The target is the thymine/uracil-DNA glycosylase of Pyrobaculum aerophilum.

Target sequence: MCSDLIPRGVDYTKFRDAIIKWYREFGEKDLPWRKAGDPWAVLVAALLLRKTTVKQVVDIYREFLRRYPSPARLADASVEEIKAIIQPLGMEHVRATLLKKLSEELVRRFNGQIPCDRDALKSLPGVGDYAASEVLLTACGKPEPLLDRNMIRVIERVFGIKSKKRRPHTDRELWNFARSLVPRDPELAKEFNFGVLDFARKVCTAKSPKCSLCPLANNVCVFYQKRERV

Starting nanobody, numbered sequentially along the chain: QLQLQESGPGLVKPSETLSLTCTVSGGSNSISSYLWGWIRQPPGKGLEWIGHIVTTRFTHYNPSLENRVTISVDTSKNQFSLKLSSVTAADTAVYYCARAALQDESRFHRGQGTLVTVSS

Predicted starting complex, target first:
């Protein structure tokens, strides 16, 4: 009865279901930080992935966590020890200094534990909204959106919307909209978010989106519907 | 508990703008968790979705009406509104405001409805 009032061409449940189905079939399910239940492991990944590729990070991430399985262990390391491990990612002095300061703050302020609270996370050195969302979503069971340029592109295309901000990732209304799309169930929330990111990279690409491979093209995607009319 | 109440003129002249307000009372209203929508039922016909808004800004309209419809939110008054321009007799209907849970769109609440007649 109720669902009869929602048009087939705009259906948020259909969007979520299609992304989750796509992720289960084609998603990068084996990335170690996506399978980690440890919020420290997730936070480390979030910081190492900045301005680097997934391939560069995977091997270094594993070695880093082997050496520094906790904030306390990283806080005891010298900046030079940290630099040596992360050197292949570049900017190793800046990154190592940040990682050491972060771990020291976690020990001092949070007894070596990662807080599952957005404001507390964002109070830490180097932790912004995206990194906080990644920890909250992946390790804290919170249905937070991973709102980066990939998710922004998919959302704006599918729903025919545009941020008014020069830097869309700072648009509070867009964050609120993205949060409203995320399933409340923690496992579905992860599949949805990782699904949107992988889908954006593989199908709904910035240049020449592969709409012929897109499960959203005929039913929910405003961008595709407008393209077919022209 | 949650109450949705439609208000506005029951009679609108052809070519003018139909304007309705939905006042939301009771319960906790997290604007970002819900779709805030308008539907209508013309005499002797089925329900027709007009459109909805998510947050205060992101609207989705029935393509058959999109050139004439505006839905907006006034969070300070716990209200959202419908404007339908250039009305004709075909726009005569019972108009309902509705709220649906964005996470489960089958869960919704609808107002009592208000008849709007388009007539000279």
């Amino acid at each position: 009865m109720c669902s009869d009032l929602i048009p087939r061409g705009v259906d948020y449940t259909k969007f979520r279901d299609a992304i989750i189905k796509w992720y289960r079939e084609f998603g990068e399910k084996d990335l170690p930080w996506r399978k980690a239940g440890d919020p420290w492991a997730v936070l480390v990944a979030a910081l190492l992935l900045r301005k680097t590729t997934v391939k560069q990070v995977v091997d270094i991430y594993r070695e880093f966590l082997r050496r520094y399985p906790s904030p306390a262990r990283l806080a005891d390391a010298s900046v030079e020890e940290i630099k040596a491990i992360i050197q292949p990612l570049g900017m190793e002095h800046v990154r190592a200094t940040l990682l050491k300061k972060l771990s020291e703050e976690l020990v001092r302020r949070f007894n070596g534990q990662i807080p599952c609270d957005r404001d507390a996370l964002k109070s830490l050195p180097g932790v912004g909204d995206y990194a906080a969302s990644e920890v909250l979503l992946t390790a804290c069971g919170k249905p937070e959106p991973l709102l980066d340029r990939n998710m922004i592109r998919v959302i704006e295309r599918v729903f025919g919307i545009k941020s008014k901000k020069r830097r869309p990732h700072t648009d509070r209304e867009l964050w609120n909209f993205a949060r409203s799309l995320v399933p409340r169930d923690p496992e579905l929330a992860k599949e949805f978010n990782f699904g949107v990111l992988d889908f954006a990279r593989k199908v709904c690409t910035a240049k020449s989106p592969k709409c012929s491979l897109c499960p959203l093209a005929n039913n929910v995607c405003v961008f595709y519907q407008k393209r077919e009319r022209v | 508990q949650l109450q949705l109440q439609e208000s506005g003129p029951g009679l609108v002249k052809p070519s003018e703008t139909l304007s309705l307000t939905c006042t939301v009372s009771g319960g906790s209203n997290s604007i970002s968790s819900y779709l805030w929508g308008w539907i209508r039922q013309p005499p002797g016909k089925g329900l027709e979705w007009i459109g909805h808004i998510v947050t205060t800004r992101f609207t989705h309209y029935n393509p058959s009406l999109e050139n004439r419809v505006t839905i907006s939110v006034d969070t300070s008054k716990n209200q959202f509104s419908l404007k339908l321009s250039s009305v004709t007799a075909a726009d005569t209907a019972v108009y309902y405001c509705a709220r649906a849970a964005l996470q489960d769109e089958s869960r919704f609440h609808r107002g009592q409805g208000t008849l709007v007649t388009v007539s000279s």

All structures and outcomes here come from computation, so treat them as plausible predictions that no experiment has checked.

## Variant 1: position 60

The swap is histidine 60 to asparagine in the binder's CDR2, where histidine rests against target Val10 and Phe159. This variant is predicted to bind worse than the starting design, which remains the incumbent. No reliable pose emerges, so it is only a guess that the smaller amide covers this hydrophobic patch too poorly in this background.

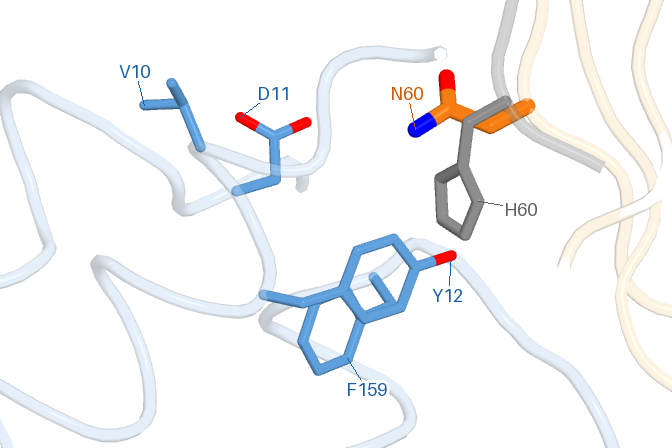
Histidine 60 to asparagine, with the old side chain gray, the new one orange, and target Val10, Tyr12 and Phe159 blue. These views use one predicted model apiece and draw its polar contacts as dashes; some don't hold up in repeat predictions, and the text doesn't count them.

## Variant 2: position 57

Arginine 57 to valine changes a CDR2 residue that forms a salt bridge with target Asp171 and leans on Glu173. The result is predicted to bind worse. Valine still touches target Glu173 but cannot pair with a carboxylate, and binder Thr55 and Thr56 lose their hydrogen bonds to that glutamate. Arginine probably helps hold the loop against this acidic patch.

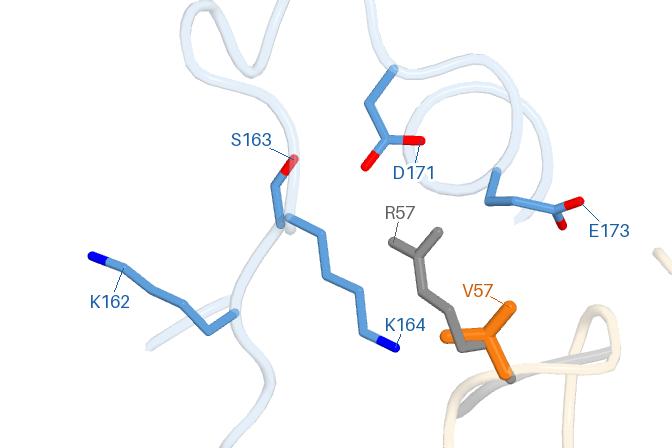
Arginine 57 to valine, beside target Lys164, Asp171 and Glu173.

## Variant 3: positions 33 and 60

Serine 33 to glycine in CDR1 accompanies histidine 60 to asparagine. The serine only grazes target Arg184, while the histidine contacts Val10 and Phe159. Predicted binding is about the same, and the incumbent stays. Gly33 brushes target Ser180, and Asn60 touches target Val10 and hydrogen-bonds to Tyr12. Since asparagine alone fares worse, glycine seems to offset its cost, perhaps by letting CDR1 settle differently.

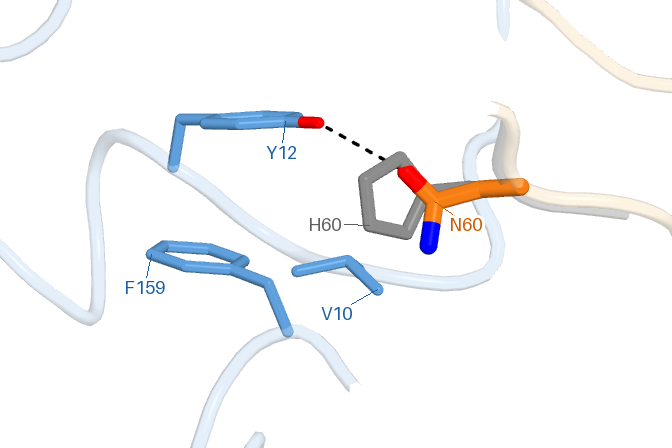
Histidine 60 to asparagine, among target Val10, Tyr12 and Phe159.

## Variant 4: positions 58 and 102

The swaps are phenylalanine 58 to tyrosine in CDR2 and leucine 102 to glutamine in CDR3. Phe58 nestles among target Ile161, Glu173, Leu174 and Phe177, while Leu102 lies on target Tyr12 and makes a backbone hydrogen bond to Arg16. The pair is predicted to bind far worse, with no dependable placement. Both swaps bring polar groups to largely hydrophobic contacts, where burial may be costly, but either could be responsible.

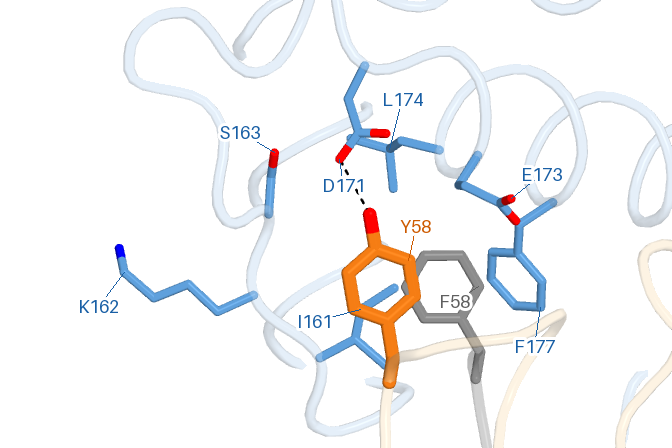
Phenylalanine 58 to tyrosine, with target Ile161, Glu173, Leu174 and Phe177.

## Variant 5: position 105

Next comes glutamate 105 to leucine in CDR3. The glutamate touches target Ile6 and Tyr12 and hydrogen-bonds to the side chain and backbone of Thr13, while sitting near the like charge of Asp11. With leucine, the nanobody is predicted to bind worse, and its pose is uncertain. The hydrogen bonds are probably worth more than any relief from charge repulsion.

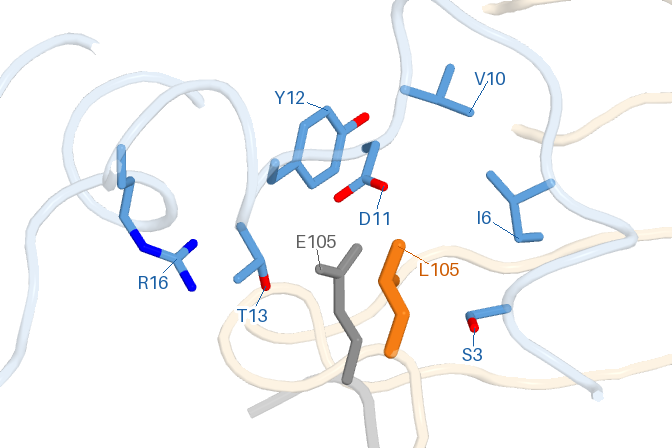
Glutamate 105 to leucine, near target Ile6, Asp11, Tyr12 and Thr13.

## Variant 6: positions 33 and 102

Serine 33 to glycine is now paired with leucine 102 to isoleucine. Ser33 skims target Arg184, and Leu102 meets target Tyr12 and, through its backbone, Arg16. This variant is predicted to bind slightly better and becomes the incumbent.

Ile102 keeps both contacts and adds target Ser180, which Gly33 also brushes. Binder Gln103 gains a backbone hydrogen bond to target Arg16. Isoleucine's branching may fit a little more snugly, although the gain belongs to the two swaps together.

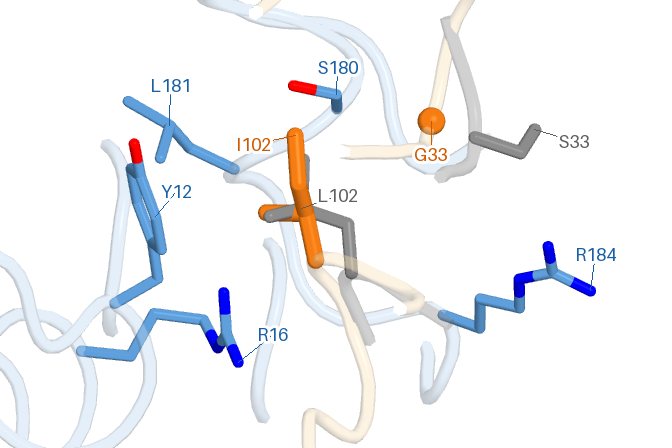
Leucine 102 to isoleucine and serine 33 to glycine, with target Tyr12, Arg16, Ser180 and Arg184.

## Variant 7: position 60

Histidine 60 to asparagine is tried on the new incumbent, where histidine touches target Val10 and Phe159 and hydrogen-bonds to the latter's backbone. Here the variant is predicted to bind better, and the swap is carried forward.

Asn60 keeps the contact with target Val10 and the hydrogen bond, giving up the packing against Phe159. Those contacts do not explain the gain. The swap has now been harmful, neutral and helpful, which suggests that its value depends on how the other loops seat the binder.

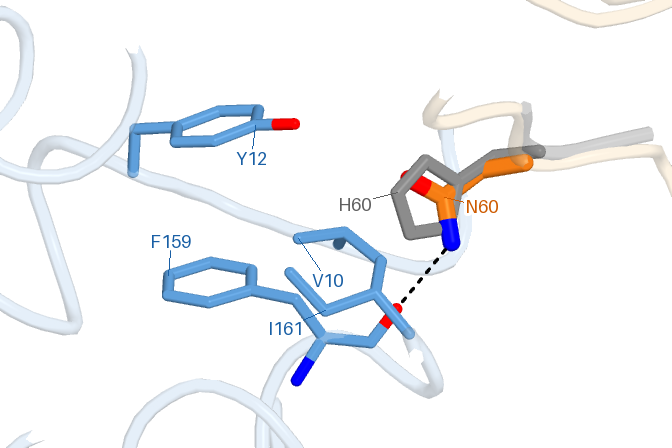
Histidine 60 to asparagine, next to target Val10, Tyr12, Phe159 and Ile161.

## Variant 8: position 57

Arginine 57 to valine returns, with the arginine now forming salt bridges to both target Asp171 and Glu173. The valine version is predicted to bind worse. It retains only a nonpolar contact with target Glu173, to which binder Thr56 again loses its hydrogen bond. A similar loss in two backgrounds argues that this patch favors a long, positive side chain.

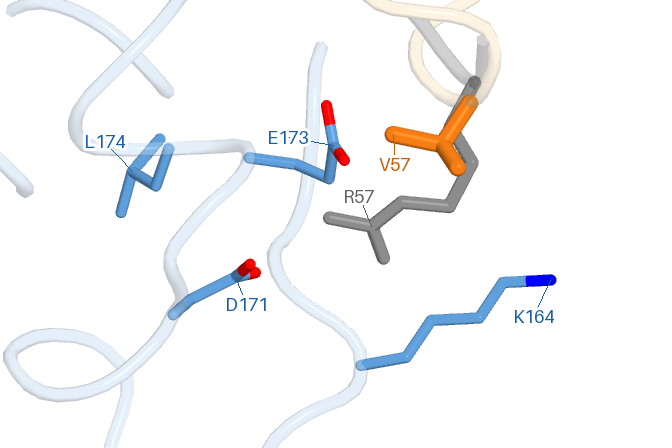
Arginine 57 to valine, facing target Lys164, Asp171, Glu173 and Leu174.

## Variant 9: position 108

Phenylalanine 108 to valine shrinks a CDR3 residue that lies against target Leu5. Predicted binding hardly changes, so the incumbent holds. Val108 only grazes target Ser3, but binder Leu35 picks up target Leu5 and binder Ile39 reaches target Asp4. The target's N-terminal stretch appears able to find other partners when the ring is gone.

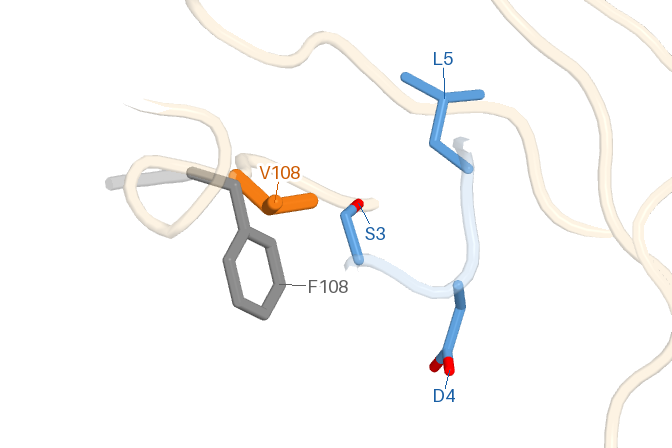
Phenylalanine 108 to valine, by target Ser3, Asp4 and Leu5.

## Variant 10: positions 100 and 108

Alanine 100 to valine joins phenylalanine 108 to valine in CDR3. Ala100 has no consistent target contact, while Phe108 touches target Leu5. The combination is predicted to bind about as well as the incumbent and is not kept. Both valines meet target Ile6, and Val108 also reaches target Met1. This looks like trading one hydrophobic arrangement for another of similar worth.

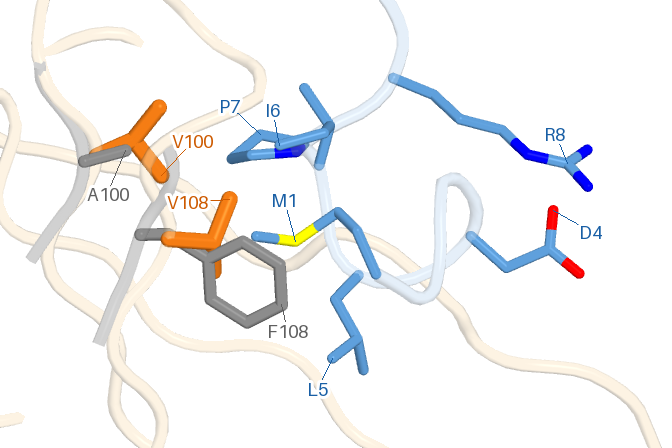
Alanine 100 to valine and phenylalanine 108 to valine, with target Met1, Leu5 and Ile6.

## Variant 11: position 103

The swap is glutamine 103 to leucine in CDR3. Glutamine hydrogen-bonds to the backbone of target Ser180 and Val182, and its own backbone bonds to target Arg16. This variant is predicted to bind far worse.

Leu103 settles against target Tyr12, Thr13 and Leu181, but its side chain cannot hydrogen-bond. Binder Asn60 and Ile102 also lose their bonds to target Phe159 and Arg16, respectively. The amide likely fixes the binder's position in a way that greasy contact cannot.

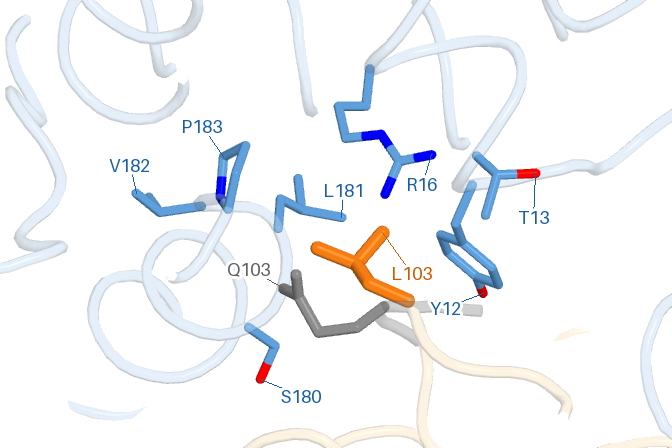
Glutamine 103 to leucine, among target Tyr12, Thr13, Ser180, Leu181 and Val182.

## Variant 12: positions 103 and 105

Glutamine 103 to tyrosine comes with glutamate 105 to tyrosine. Gln103 bonds to target Arg16, Ser180 and Val182, and Glu105 to target Tyr12 and Thr13. The double swap is predicted to bind far worse, and no convincing pose is found. Bulky rings probably cannot reproduce the original hydrogen-bond geometry, in keeping with the losses for leucine at each position.

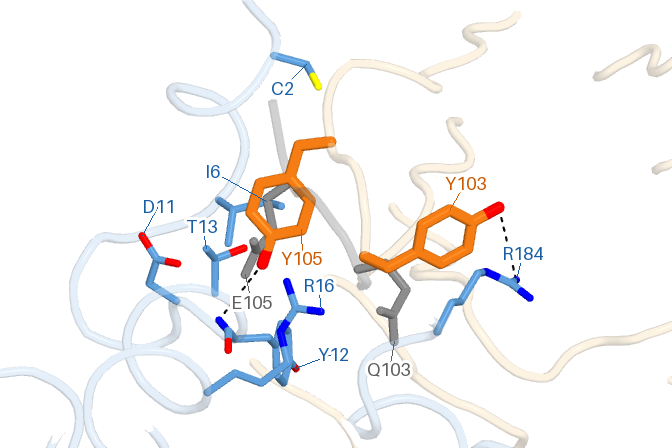
Glutamine 103 to tyrosine and glutamate 105 to tyrosine, with target Tyr12, Thr13, Arg16 and Arg184.

## Variant 13: positions 57 and 105

Arginine 57 to glycine is combined with glutamate 105 to proline. The arginine pairs with target Asp171 and Glu173, while the glutamate bonds to target Tyr12 and Thr13. Far worse binding is predicted, with no trustworthy placement of the nanobody. The likely cause is losing polar anchors in two loops at once, and proline may also distort CDR3.

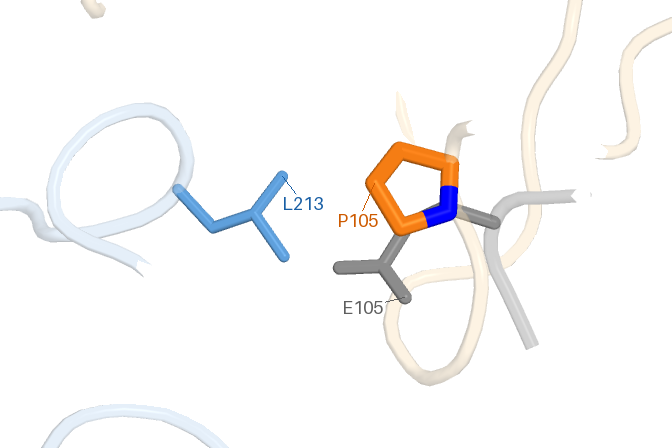
Glutamate 105 to proline, with the old binder overlaid on the new pose and target Leu213 drawn.

## Variant 14: positions 55 and 108

Threonine 55 to glycine in CDR2 accompanies phenylalanine 108 to valine. Thr55 hydrogen-bonds to target Glu173 and touches Phe177, and Phe108 rests on target Leu5. The pair is predicted to bind better, so both swaps enter the incumbent.

Gly55 makes only glancing contact with target Glu173, Val108 meets target Ile6, and binder His52 gains target Val10. Val108 alone is neutral in this background, which points to glycine, by itself or together with valine. It may let the CDR2 turn adopt a less strained shape.

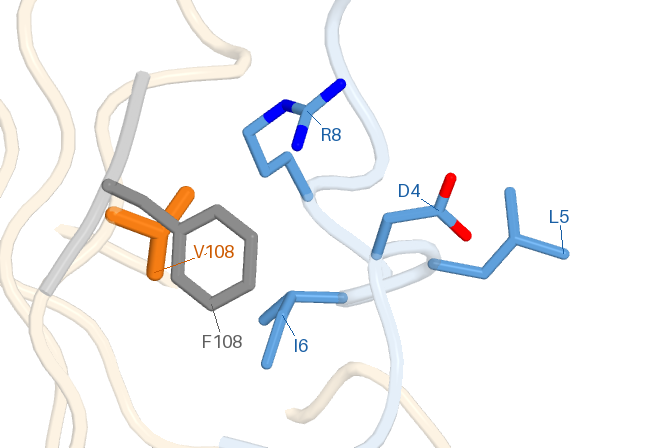
Phenylalanine 108 to valine, alongside target Asp4, Leu5, Ile6 and Arg8.

## Variant 15: positions 56 and 57

Threonine 56 to isoleucine and arginine 57 to valine change neighbors in CDR2. Thr56 hydrogen-bonds to target Glu173 through both backbone and side chain, and Arg57 pairs with target Asp171 and Glu173. The variant is predicted to bind far worse and has no well-defined pose. Two hydrophobic side chains presumably leave the acids short of partners, though isoleucine's share cannot be separated out.

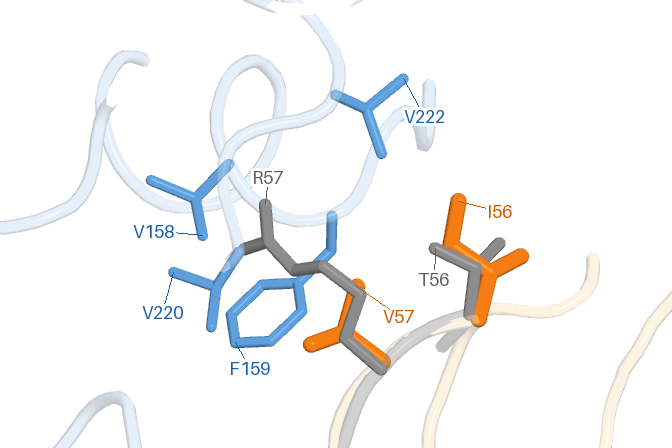
Threonine 56 to isoleucine and arginine 57 to valine, with the old binder overlaid on the new pose near target Val158, Phe159, Val220 and Val222.

## Variant 16: position 109

Histidine 109 to isoleucine alters a CDR3 residue with no lasting target contact. Predicted binding is essentially unchanged, and histidine stays. Isoleucine does not engage the target either. Elsewhere, binder Leu47 gains target Cys2 and Ile6 while binder His52 loses target Val10, small shifts that may simply cancel.

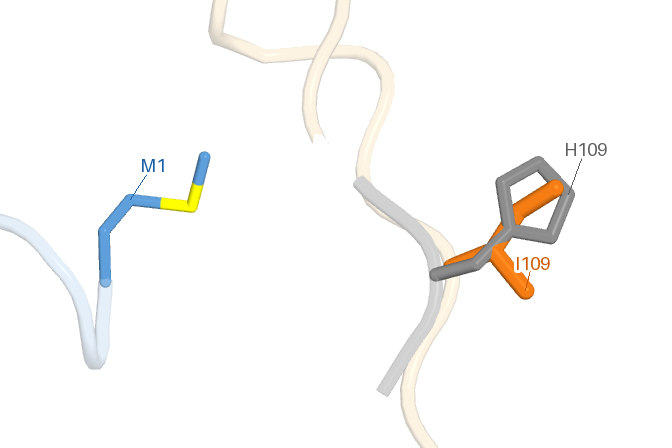
Histidine 109 to isoleucine, with target Met1.

## Variant 17: position 29

Asparagine 29 to valine changes a CDR1 residue that also lacks a steady partner on the target. This variant is predicted to bind better and takes over as incumbent. Val29 stays off the interface, while binder His52 gains packing against target Tyr12. An indirect effect on loop shape is possible, but the contacts offer no clear explanation.

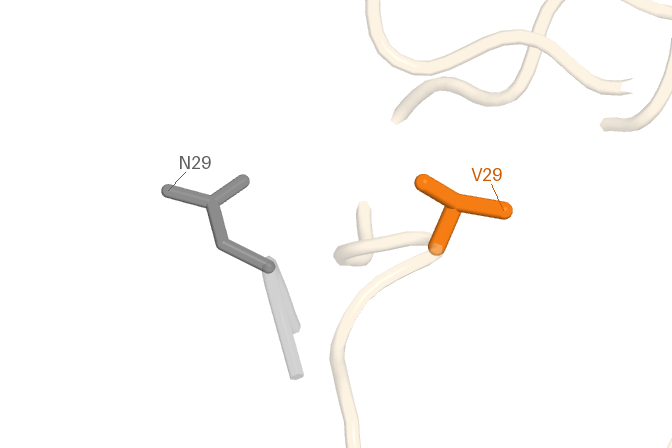
Asparagine 29 to valine, with the old binder overlaid on the new pose and no target residue near enough to draw.

## Variant 18: positions 35 and 52

Leucine 35 to tryptophan in CDR1 is paired with histidine 52 to aspartate in CDR2. Both original residues lie against target Tyr12, and the histidine also hydrogen-bonds to it and touches target Val10. Together the swaps are predicted to make binding far worse. Both new residues engage target Arg8, tryptophan by packing and aspartate through a salt bridge. That is apparently a poor exchange for the close fit around target Tyr12.

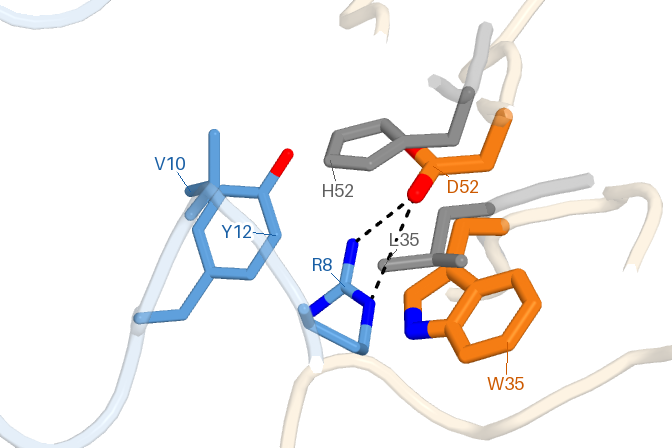
Leucine 35 to tryptophan and histidine 52 to aspartate, with target Arg8, Val10 and Tyr12.

## Variant 19: positions 57 and 105

The swaps are arginine 57 to lysine and glutamate 105 to serine. Arg57 touches target Lys164 and pairs with Asp171 and Glu173, while Glu105 hydrogen-bonds to target Arg8, Tyr12 and Thr13. The result is predicted to bind far worse, and the incumbent stands.

The binder shifts on the target. Lys57 keeps a salt bridge only to target Asp171, and Ser105 has no stable contact. Serine is probably too short and lysine less able to span two acids, but neither swap is tested alone.

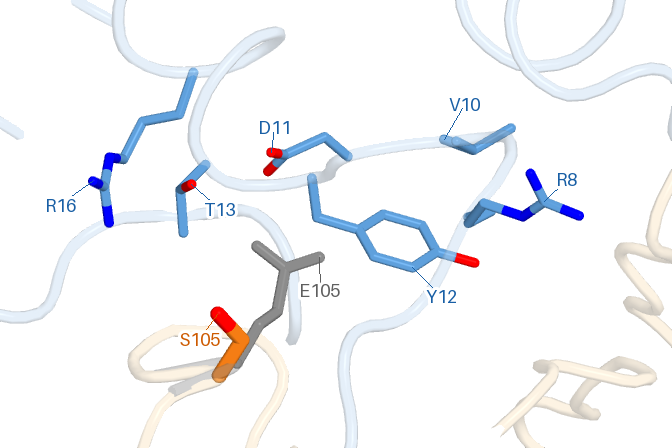
Glutamate 105 to serine, near target Arg8, Asp11, Tyr12 and Thr13.

## The best design and what the target favors

The best design is variant 17: QLQLQESGPGLVKPSETLSLTCTVSGGSVSISGYLWGWIRQPPGKGLEWIGHIVGTRFTNYNPSLENRVTISVDTSKNQFSLKLSSVTAADTAVYYCARAAIQDESRVHRGQGTLVTVSS

It carries asparagine 29 to valine, serine 33 to glycine, threonine 55 to glycine, histidine 60 to asparagine, leucine 102 to isoleucine and phenylalanine 108 to valine. It is predicted to bind far better than the start, with a confidently modelled interface.

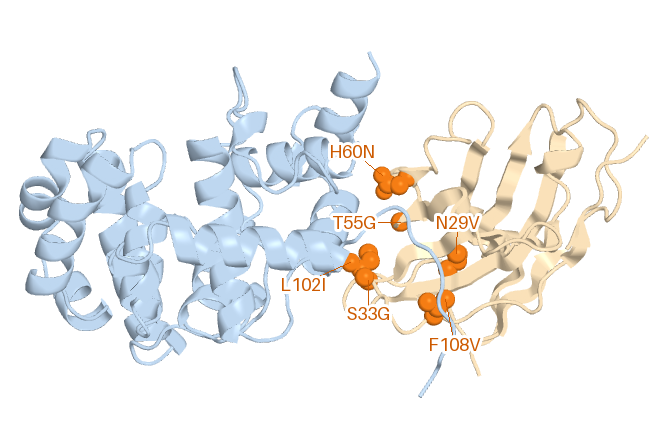
The whole final complex, with the target pale blue, the binder pale orange and side chains that differ from the start as orange spheres.

The predictions most clearly favor three polar anchors on the binder. Arg57 supplies a positive charge for target Asp171 and Glu173, supported by hydrogen bonds from binder Thr56. Gln103 offers an amide to the backbone of target Ser180 and Val182. Glu105 reaches target Tyr12 and Thr13 with a carboxylate, despite the nearby Asp11.

Around these, the models favor close packing: Phe58 among target Ile161, Leu174 and Phe177, and binder Leu35, His52 and Ile102 around target Tyr12, though this evidence comes from paired swaps. Binder Ile39, Leu47, Trp49 and Val108 give the target's N-terminal loop a hydrophobic surface, with phenylalanine also tolerated at 108. Val29, Gly33 and Gly55 may help through loop shape, and Asn60 is favored only once Gly33 and Ile102 are both present.

For predicted binding, avoid replacing the polar anchors with hydrophobic or very short side chains, adding polar groups at binder positions 58 and 102 together, or giving up the fit around target Tyr12 for a new salt bridge.